Mutating a minibinder against a Hint domain-containing protein

The target is a Hint domain-containing protein from Rotaria sordida.

Target sequence: MFFEQRSEVTLVKTPICFSGDSWLQLSDGRRQNIEQLQSGENLLAFDGSNVVASEIMFILDKNAYAQALFYTLETASNHTISLSAEHLIPVVSEKGISIYIPVERIKAGHHSLYVLSDDGILSQSLVIRVSIQMKIGYFAPLTTSETVLVNNVVASCFSHVHNIAMAQLSMTPVRWYYKVARYFGFMKHFDSRNDILSQNGLHWIPQIMFNLV

Starting binder: SKEEEIEKKLVELLKEILDAKDEKEQEKALNKVLKYLKENGEIAIEYYNPFAAFLIDNGMKDKAKRILEAVLESKYANDLAKKMAKAFLKYINQ

This is the structural model for those sequences.
């Protein structure tokens, strides 16, 4: 049988992340593998209308070696992205309505993604295939705009589960904490020396925030 | 904006408490912080937990506890803010 796998397939509980083979474009034009991202780097993101530069504040979760199941979306423009089932992504419906939905609700032939061409033009590209793939590595970057372009596809930094819990939390104080930590030099590079190390080398504050959601 | 004004003032107050030379000066600076947070409580409540986090990271756990406890007593704090304050308190008490 030649049909795409649907969201009803039993999934191993996976982190709500992007796959480890993902890349992002830095604001200076370089492509960076997701596993090499660091706090403070500026990359391309989406402000609801335009591609903008946005700064990585934290890596909320990461593991370069674990295997996980991802939904892989392929578009008519040959853009692809692999992310967790409950990850939020902006789509355009057949009626032209733009909304954020969980990836598991995306239907090939019915939803388009926002994609950036190599010429720097943001456009809509129809999803032509949805599949479930096992991939090595998962990463959850958080930017100041709360959005990110991954493989030149616009996505949210949040999942459906995180969005419900995070609705009670304004992002303003998180951005303030990050800016102040950078200003005073309190936040050592998350992948370097840290007075309080957490799982995967992350700072204790993002670790606590992640576990509360 | 009012938020930007509060943010800038809190940076000034954080610097004052971190630069304090002894416990007496630290206590005076903390009282200024608590007074400022209380006077601006409806908007400033969002900044209590992250302010306390800076104090924890700088070895001022007893000062941070006072701010976190103020979150738990605040009429402006939502459930998530209170859960975060409790988690921070648990972290420093280990």
């Amino acid at each position: 049988m030649f049909f795409e796998q649907r969201s009803e397939v039993t999934l191993v509980k996976t982190p709500i992340c992007f796959s480890g083979d993902s890349w992002l474009q830095l604001s200076d034009g370089r492509r960076q593998n997701i596993e090499q991202l660091q706090s403070g780097e500026n990359l391309l993101a989406f402000d609801g209308s335009n591609v903008v530069a946005s700064e990585i504040m934290f890596i909320l979760d990461k593991n370069a070696y674990a295997q996980a199941l991802f939904y892989t979306l392929e578009t008519a423009s040959n853009h692809t992205i692999s992310l967790s089932a409950e990850h939020l992504i902006p789509v355009v419906s057949e009626k032209g309505i733009s909304i954020y939905i969980p990836v598991e609700r995306i239907k090939a032939g019915h939803h388009s993604l926002y994609v950036l061409s190599d010429d720097g033009i943001l456009s809509q590209s129809l999803v032509i295939r949805v599949s479930i793939q096992m991939k090595i590595g998962y990463f959850a970057p958080l930017t100041t705009s709360e959005t990110v372009l991954v493989n030149n596809v616009v996505a949210s930094c949040f999942s459906h589960v995180h969005n419900i819990a995070m609705a009670q939390l304004s992002m303003t104080p998180v951005r303030w904490y990050y800016k102040v930590a950078r200003y005073f030099g309190f936040m050592k590079h998350f992948d370097s020396r840290n007075d309080i190390l957490s799982q995967n080398g992350l700072h204790w504050i993002p670790q606590i925030m992640f576990n509360l959601v | 904006s009012k938020e930007e004004e509060i943010e800038k003032k809190l940076v000034e107050l954080l610097k004052e408490i971190l630069d304090a030379k002894d416990e007496k000066e630290q206590e005076k600076a903390l009282n200024k912080v608590l007074k400022y947070l209380k006077e601006n409580g409806e908007i400033a409540i969002e900044y209590y937990n992250p302010f306390a986090a800076f104090l924890i990271d700088n070895g001022m756990k007893d000062k941070a506890k006072r701010i976190l406890e103020a979150v738990l007593e605040s009429k402006y704090a939502n459930d998530l803010a209170k859960k975060m304050a409790k988690a921070f308190l648990k972290y420093i008490n280990q």

All structures and outcomes here are a model's predictions, and none has been checked by experiment.

Step 1. What happens if the binder's glutamate 7 goes to leucine, alanine 53 to phenylalanine and phenylalanine 54 to tryptophan? Prediction: it is far less likely to bind than the starting design, our first baseline. Originally, Glu7 touches the target's Trp176, Ala53 its Trp204 and Ile205, and Phe54 a hydrophobic patch around Tyr177. The mutant has no reliable placement; crowding is a possible cause.

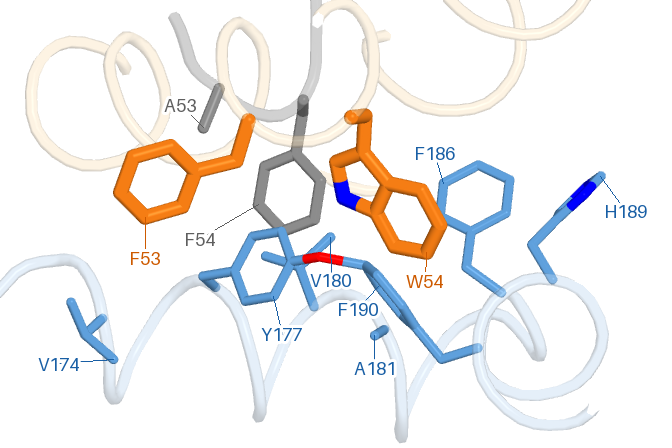
Phenylalanine 54 to tryptophan and alanine 53 to phenylalanine near target Tyr177 and Phe186, with old side chains gray, new ones orange and target residues blue. Each close-up shows one of several predicted models, with close polar atoms joined by dashes; only those that persist from model to model count as bonds in the text.

Step 2. What about leucine 14 to lysine, phenylalanine 51 to aspartate and isoleucine 56 to leucine? Prediction: binding becomes much less likely. In the baseline, Leu14 rests on target Phe184, Phe51 grazes Trp176 and Ile56 meets Trp204. The model cannot settle the new complex, perhaps because charges replace hydrophobic side chains.

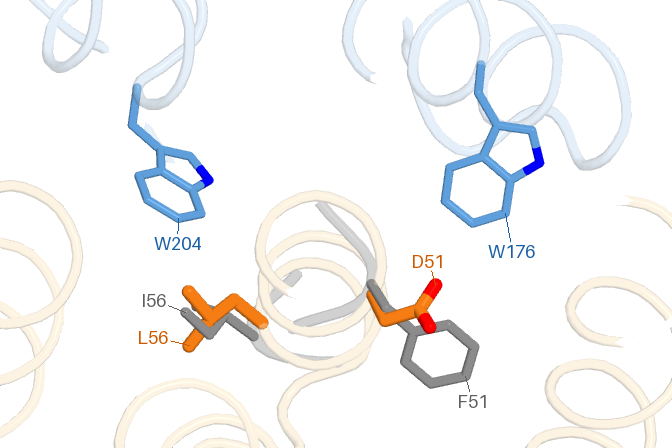
Isoleucine 56 to leucine and phenylalanine 51 to aspartate, overlaid on the baseline pose with target Trp176 and Trp204.

Step 3. How does leucine 14 to tryptophan fare alone? Prediction: the binder is less likely to bind. Leucine's contact with target Phe184 gives way to an uncertain arrangement. Tryptophan is also hydrophobic, so its size or shape may be the difficulty.

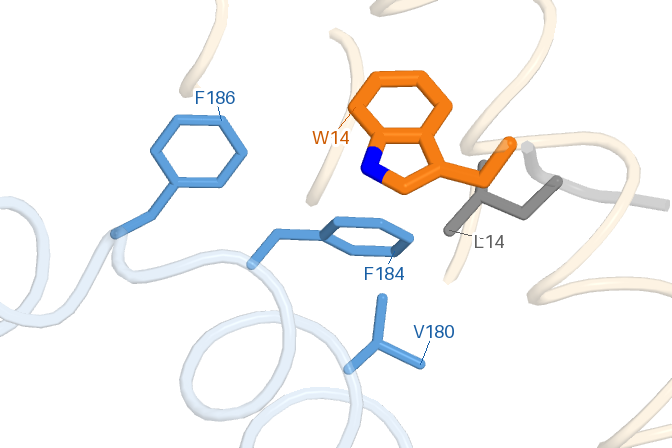
Leucine 14 to tryptophan beside target Val180, Phe184 and Phe186.

Step 4. Suppose we change leucine 10 to phenylalanine and tyrosine 91 to isoleucine? Prediction: the chance of binding falls. Leu10 lies against target Trp176, and Tyr91 against Trp204 and Ile208. With no trustworthy structure for the mutant, contacts cannot say which change matters.

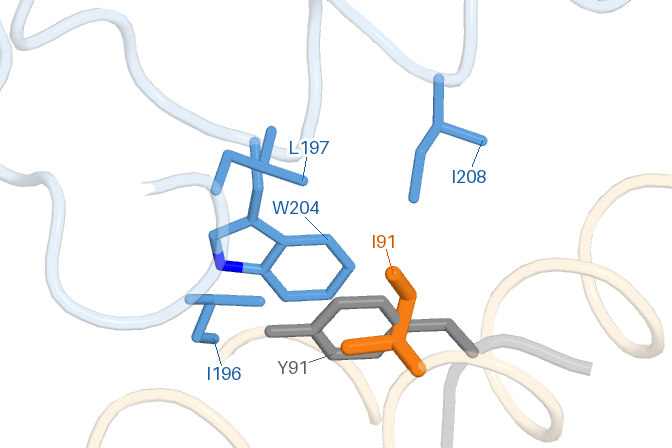
Tyrosine 91 to isoleucine near target Trp204 and Ile208.

Step 5. And glutamate 7 to tryptophan with valine 11 to tryptophan? Prediction: this pair is far less likely to bind. Both original residues touch target Trp176, and Val11 also reaches Phe184. No dependable complex emerges; bulky rings one helical turn apart may hold the surfaces away from each other.

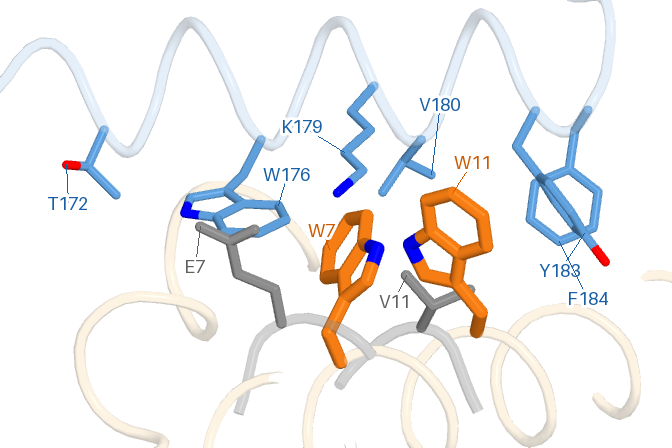
Glutamate 7 and valine 11 to tryptophan, with target Trp176, Tyr183 and Phe184.

Step 6. What follows from glutamate 7 to asparagine and alanine 53 to methionine? Prediction: binding is less likely, and the binder's position is unresolved. Ala53 sits close to target Trp204 and Ile205, where methionine may lack room, though altering Glu7 beside Trp176 could also contribute.

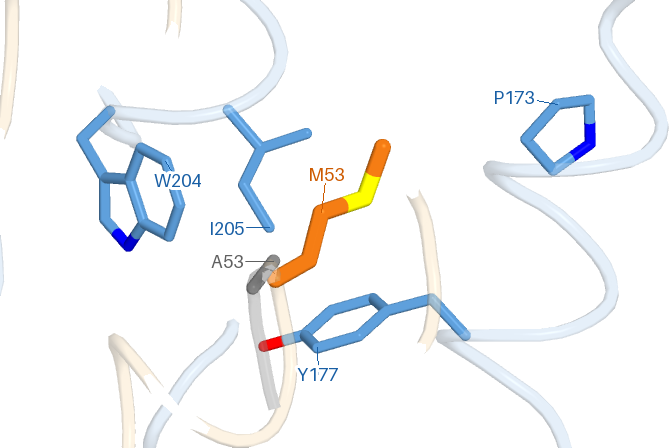
Alanine 53 to methionine among target Tyr177, Trp204 and Ile205.

Step 7. Now consider glutamate 7 to lysine, phenylalanine 51 to glutamate and alanine 53 to lysine: what results? Prediction: the likelihood of binding drops sharply. The baseline residues face target Trp176, Trp204 and Ile205, where burying new charges would plausibly be costly. The model finds no convincing fit to confirm this.

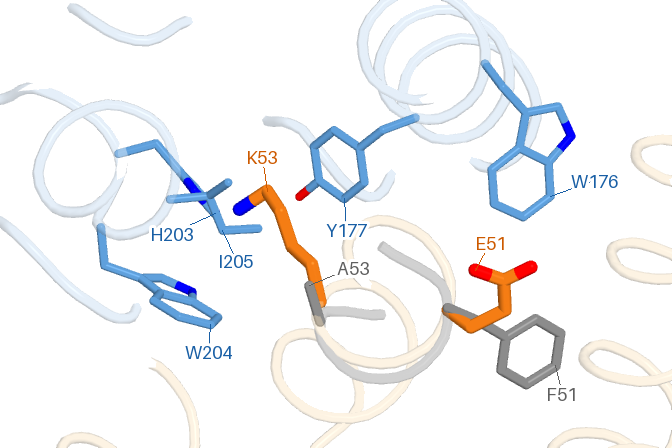
Alanine 53 to lysine and phenylalanine 51 to glutamate, overlaid on the baseline pose near target Trp176, Trp204 and Ile205.

Step 8. What of glutamate 46 to asparagine, proline 50 to aspartate and aspartate 57 to leucine? Prediction: the design is much less likely to bind, with no clear docking position. Glu46 hydrogen-bonds to target Ser170, Pro50 nestles against Trp176 and Tyr177, and Asp57 hydrogen-bonds to Tyr177, His203 and Trp204. Leucine's side chain cannot make such bonds, and aspartate may suit proline's aromatic surroundings poorly.

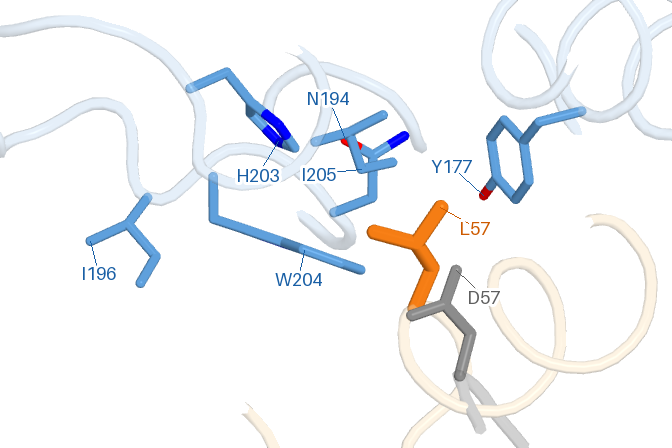
Aspartate 57 to leucine near target Tyr177, His203 and Trp204.

Step 9. What does phenylalanine 54 to tryptophan do by itself? Prediction: it makes binding more likely and becomes the baseline. Trp54 keeps the contacts with target Tyr177, Val180, Ala181 and Phe186, and adds a hydrogen bond to Tyr177's backbone, which may explain the gain. It leaves Trp176, which binder Phe51 now packs against. This mutation alone therefore cannot account for step 1.

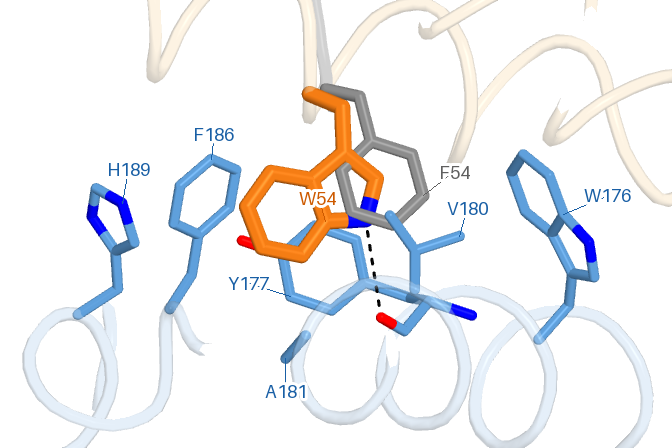
Phenylalanine 54 to tryptophan among target Tyr177, Val180, Ala181 and Phe186.

Step 10. Next, how do glutamate 46 to asparagine, aspartate 57 to glutamate and tyrosine 91 to lysine combine? Prediction: the binder is more likely to bind, and all three are kept. Asn46 loses the hydrogen bond to target Ser170. The longer Glu57 trades bonds to Tyr177 and Trp204 for one to His189, and touches Ile205. Lys91 retains Trp204 but releases Ile208, while binder Phe88 gains Met209. These exchanges do not clearly explain the improvement.

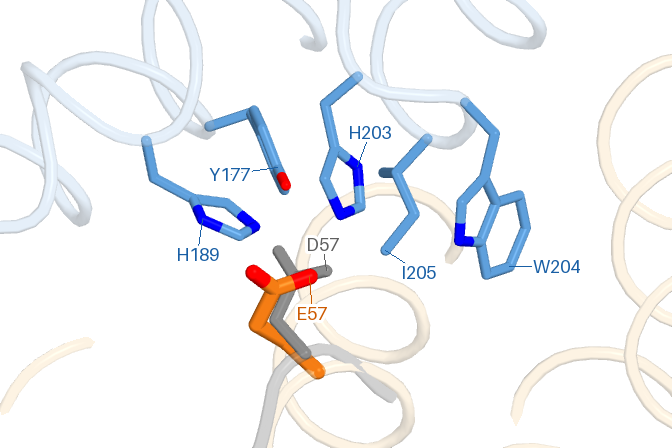
Aspartate 57 to glutamate with target Tyr177, His189, Trp204 and Ile205.

Step 11. What if we take asparagine 46 to glutamate and tryptophan 54 to leucine? Prediction: the chance of binding rises, giving a new baseline. Glu46 recovers target Ser170 and Pro173. Leu54 gives up the backbone hydrogen bond but covers the same patch plus Trp176, and binder Glu57 now hydrogen-bonds to Tyr177. Position 54 apparently needs hydrophobic bulk but can do without a ring.

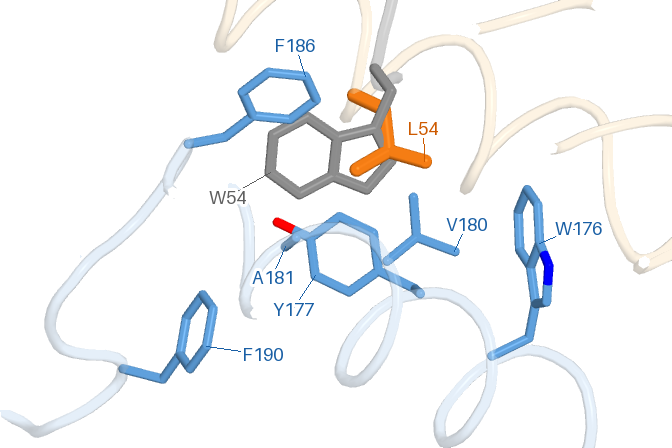
Tryptophan 54 to leucine among target Trp176, Tyr177, Val180 and Phe186.

Step 12. Where do glutamate 7 to isoleucine, leucine 10 to phenylalanine and glutamate 57 to arginine lead? Prediction: to a design far less likely to bind, which the model cannot place securely. Glu7 and Leu10 both contact target Trp176, while Glu57 accepts a hydrogen bond from Tyr177. Arginine reverses that charge, a plausible but unisolated cause.

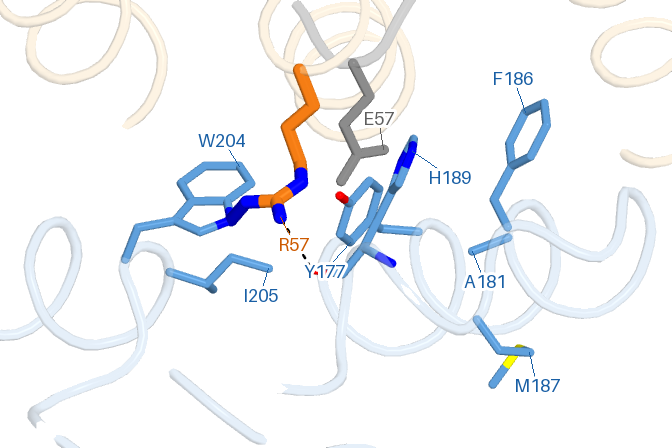
Glutamate 57 to arginine near target Tyr177, Phe186 and His189.

Step 13. How about glutamate 7 to aspartate? Prediction: binding becomes less likely. Asp7 still packs against and hydrogen-bonds to target Trp176, and adds a salt bridge with Lys179. Binder Val11, however, shifts from Trp176 to Phe184. That shift may be the cost; an extra salt bridge guarantees nothing.

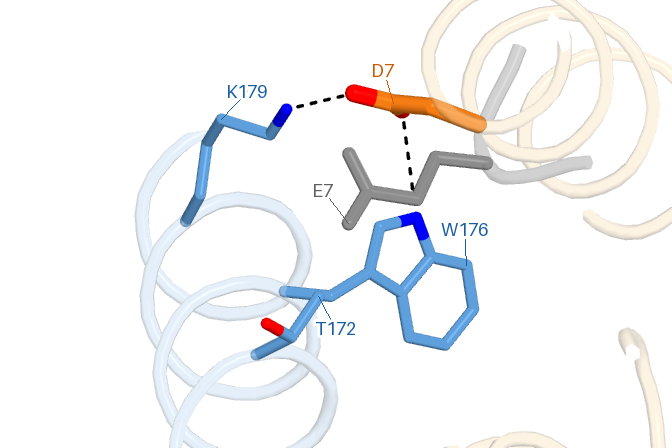
Glutamate 7 to aspartate beside target Trp176 and Lys179.

Step 14. What comes of leucine 18 to tyrosine and alanine 85 to glycine? Prediction: the likelihood of binding is essentially unchanged, and the baseline stays. Tyr18 keeps target Phe184 and also reaches Phe186, while position 85 has no lasting target contact either way. The added contact may matter little, or glycine may offset it by loosening the helix.

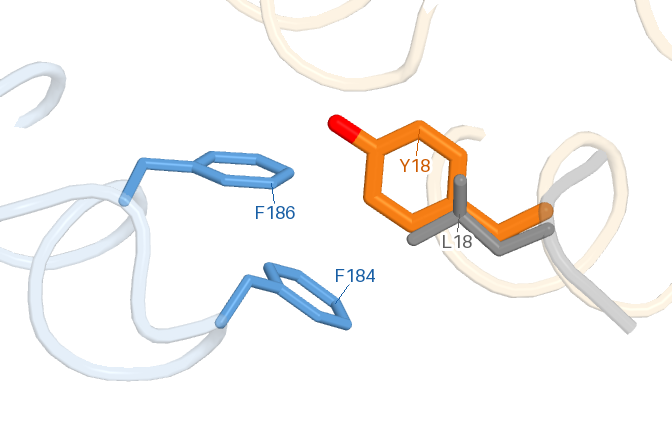
Leucine 18 to tyrosine beside target Phe184 and Phe186.

Step 15. And tyrosine 47 to phenylalanine with lysine 91 to histidine? Prediction: this design is less likely to bind. Phe47 still meets target Pro173 and Trp176, and His91 still meets Trp204. Elsewhere, binder Glu46 loses its hydrogen bond to Ser170, and Glu57 switches from Tyr177 to Trp204, so the cost may be indirect.

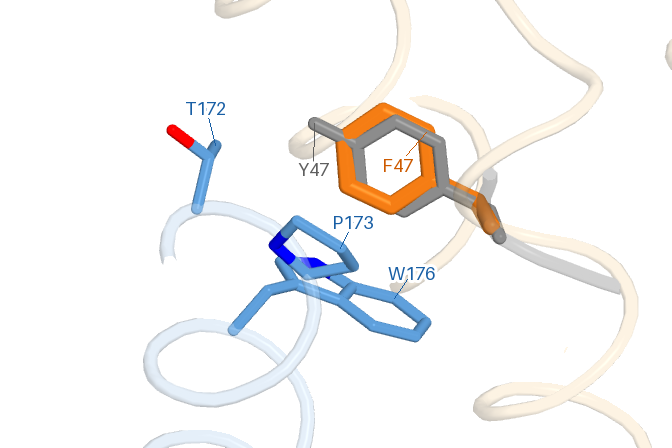
Tyrosine 47 to phenylalanine with target Pro173 and Trp176.

Step 16. What is the effect of isoleucine 56 to arginine? Prediction: it lowers the chance of binding. Isoleucine contacts target Trp204 and Ile205, whereas arginine keeps only Trp204. Binder Glu57 also stops packing against Tyr177, and Leu80 against Leu169. A compact hydrophobic side chain seems to suit this spot better.

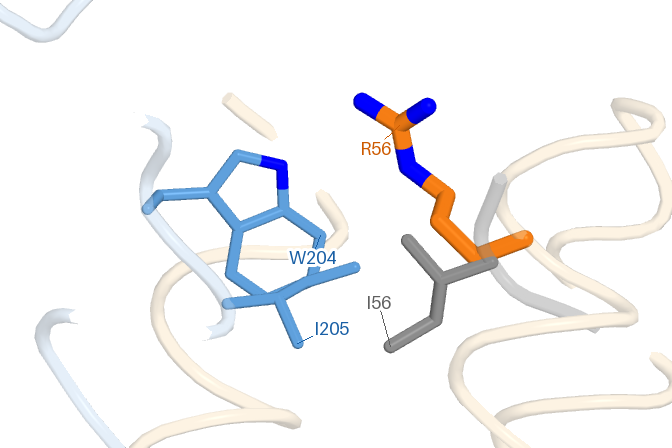
Isoleucine 56 to arginine beside target Trp204 and Ile205.

Step 17. Suppose we combine glutamate 46 to aspartate, leucine 80 to phenylalanine and phenylalanine 88 to leucine? Prediction: binding is more likely, and this becomes the baseline. Asp46 only brushes target Ser170 and Pro173. Phe80 keeps Gln168 and Leu169, adding contact with Asn211 and a backbone hydrogen bond with Gln168. Leu88 retains Trp204 and Ile208 but loses Ile205 and Met209. Phe80's wider reach may help, though the credit belongs to the combination.

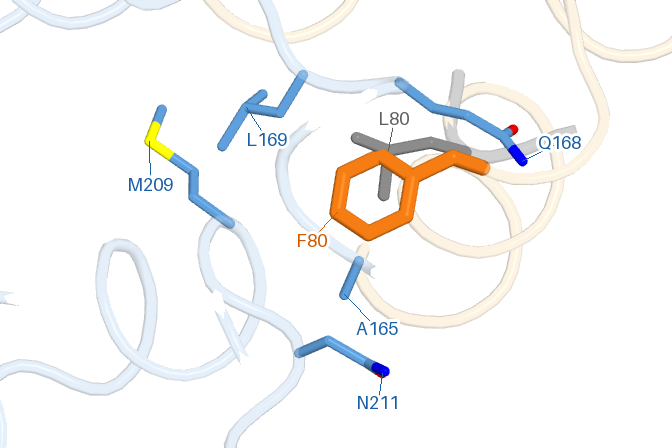
Leucine 80 to phenylalanine near target Gln168, Leu169 and Asn211.

Step 18. What happens with glutamate 7 to aspartate, aspartate 46 to lysine and glutamate 57 to tyrosine? Prediction: the binder is much less likely to bind. Asp7 again pairs with target Lys179, and Lys46 touches Pro173. Tyr57 abandons Tyr177 and Ile205 for hydrogen bonds to the backbone of Phe186 and His189. Binder Val11 loses Trp176, and Asn78 its bond to Gln168. The new contacts apparently cannot replace the old.

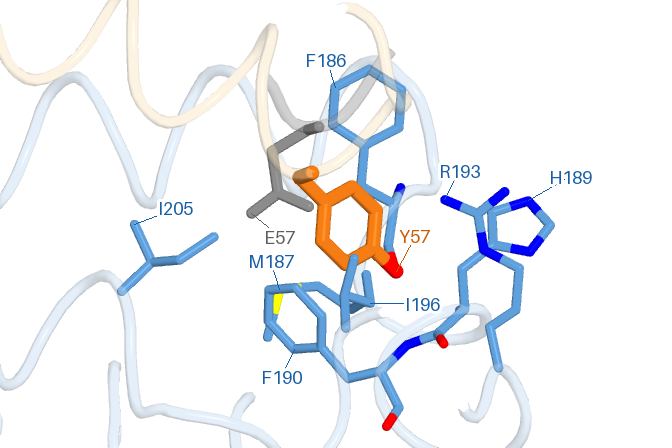
Glutamate 57 to tyrosine near target Phe186, His189 and Phe190.

The best design comes from step 17 and, by the model, is far more likely to bind than the start, with a confidently predicted interface. It differs by Asp46, Leu54, Glu57, Phe80, Leu88 and Lys91.

Final binder: SKEEEIEKKLVELLKEILDAKDEKEQEKALNKVLKYLKENGEIAIDYYNPFAALLIENGMKDKAKRILEAVLESKYANDFAKKMAKALLKKINQ

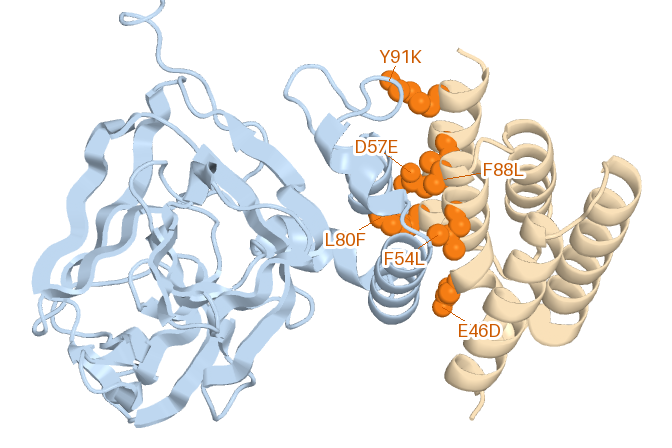
The final complex, target pale blue and binder pale orange, with side chains that differ from the start as orange spheres.

What does this target want? The predictions favor hydrophobic side chains of moderate size over its aromatic surface. The binder's first helix lays Leu10 and Val11 on target Trp176, and Leu14 and Leu18 on Phe184. On its second helix, Tyr47 and Pro50 cover target Pro173 and Trp176, Leu54 fills the patch spanning Trp176 to Phe186, and small Ala53 and branched Ile56 meet Ile205. Further along, binder Phe80 contacts target Gln168 and Leu169, and Leu88 and Lys91 lie against Trp204.

Among polar residues, the predictions favor glutamate at binder position 7 and an acidic side chain at 57 that can hydrogen-bond to target Tyr177; position 46 is more permissive. They disfavor tryptophan at 14, arginine at 56 and aspartate at 7, each tested alone. Larger residues at 10, 11 or 53, charges at 50 or 51, and non-acidic residues at 57 also look best avoided, though that evidence comes only from combined mutations.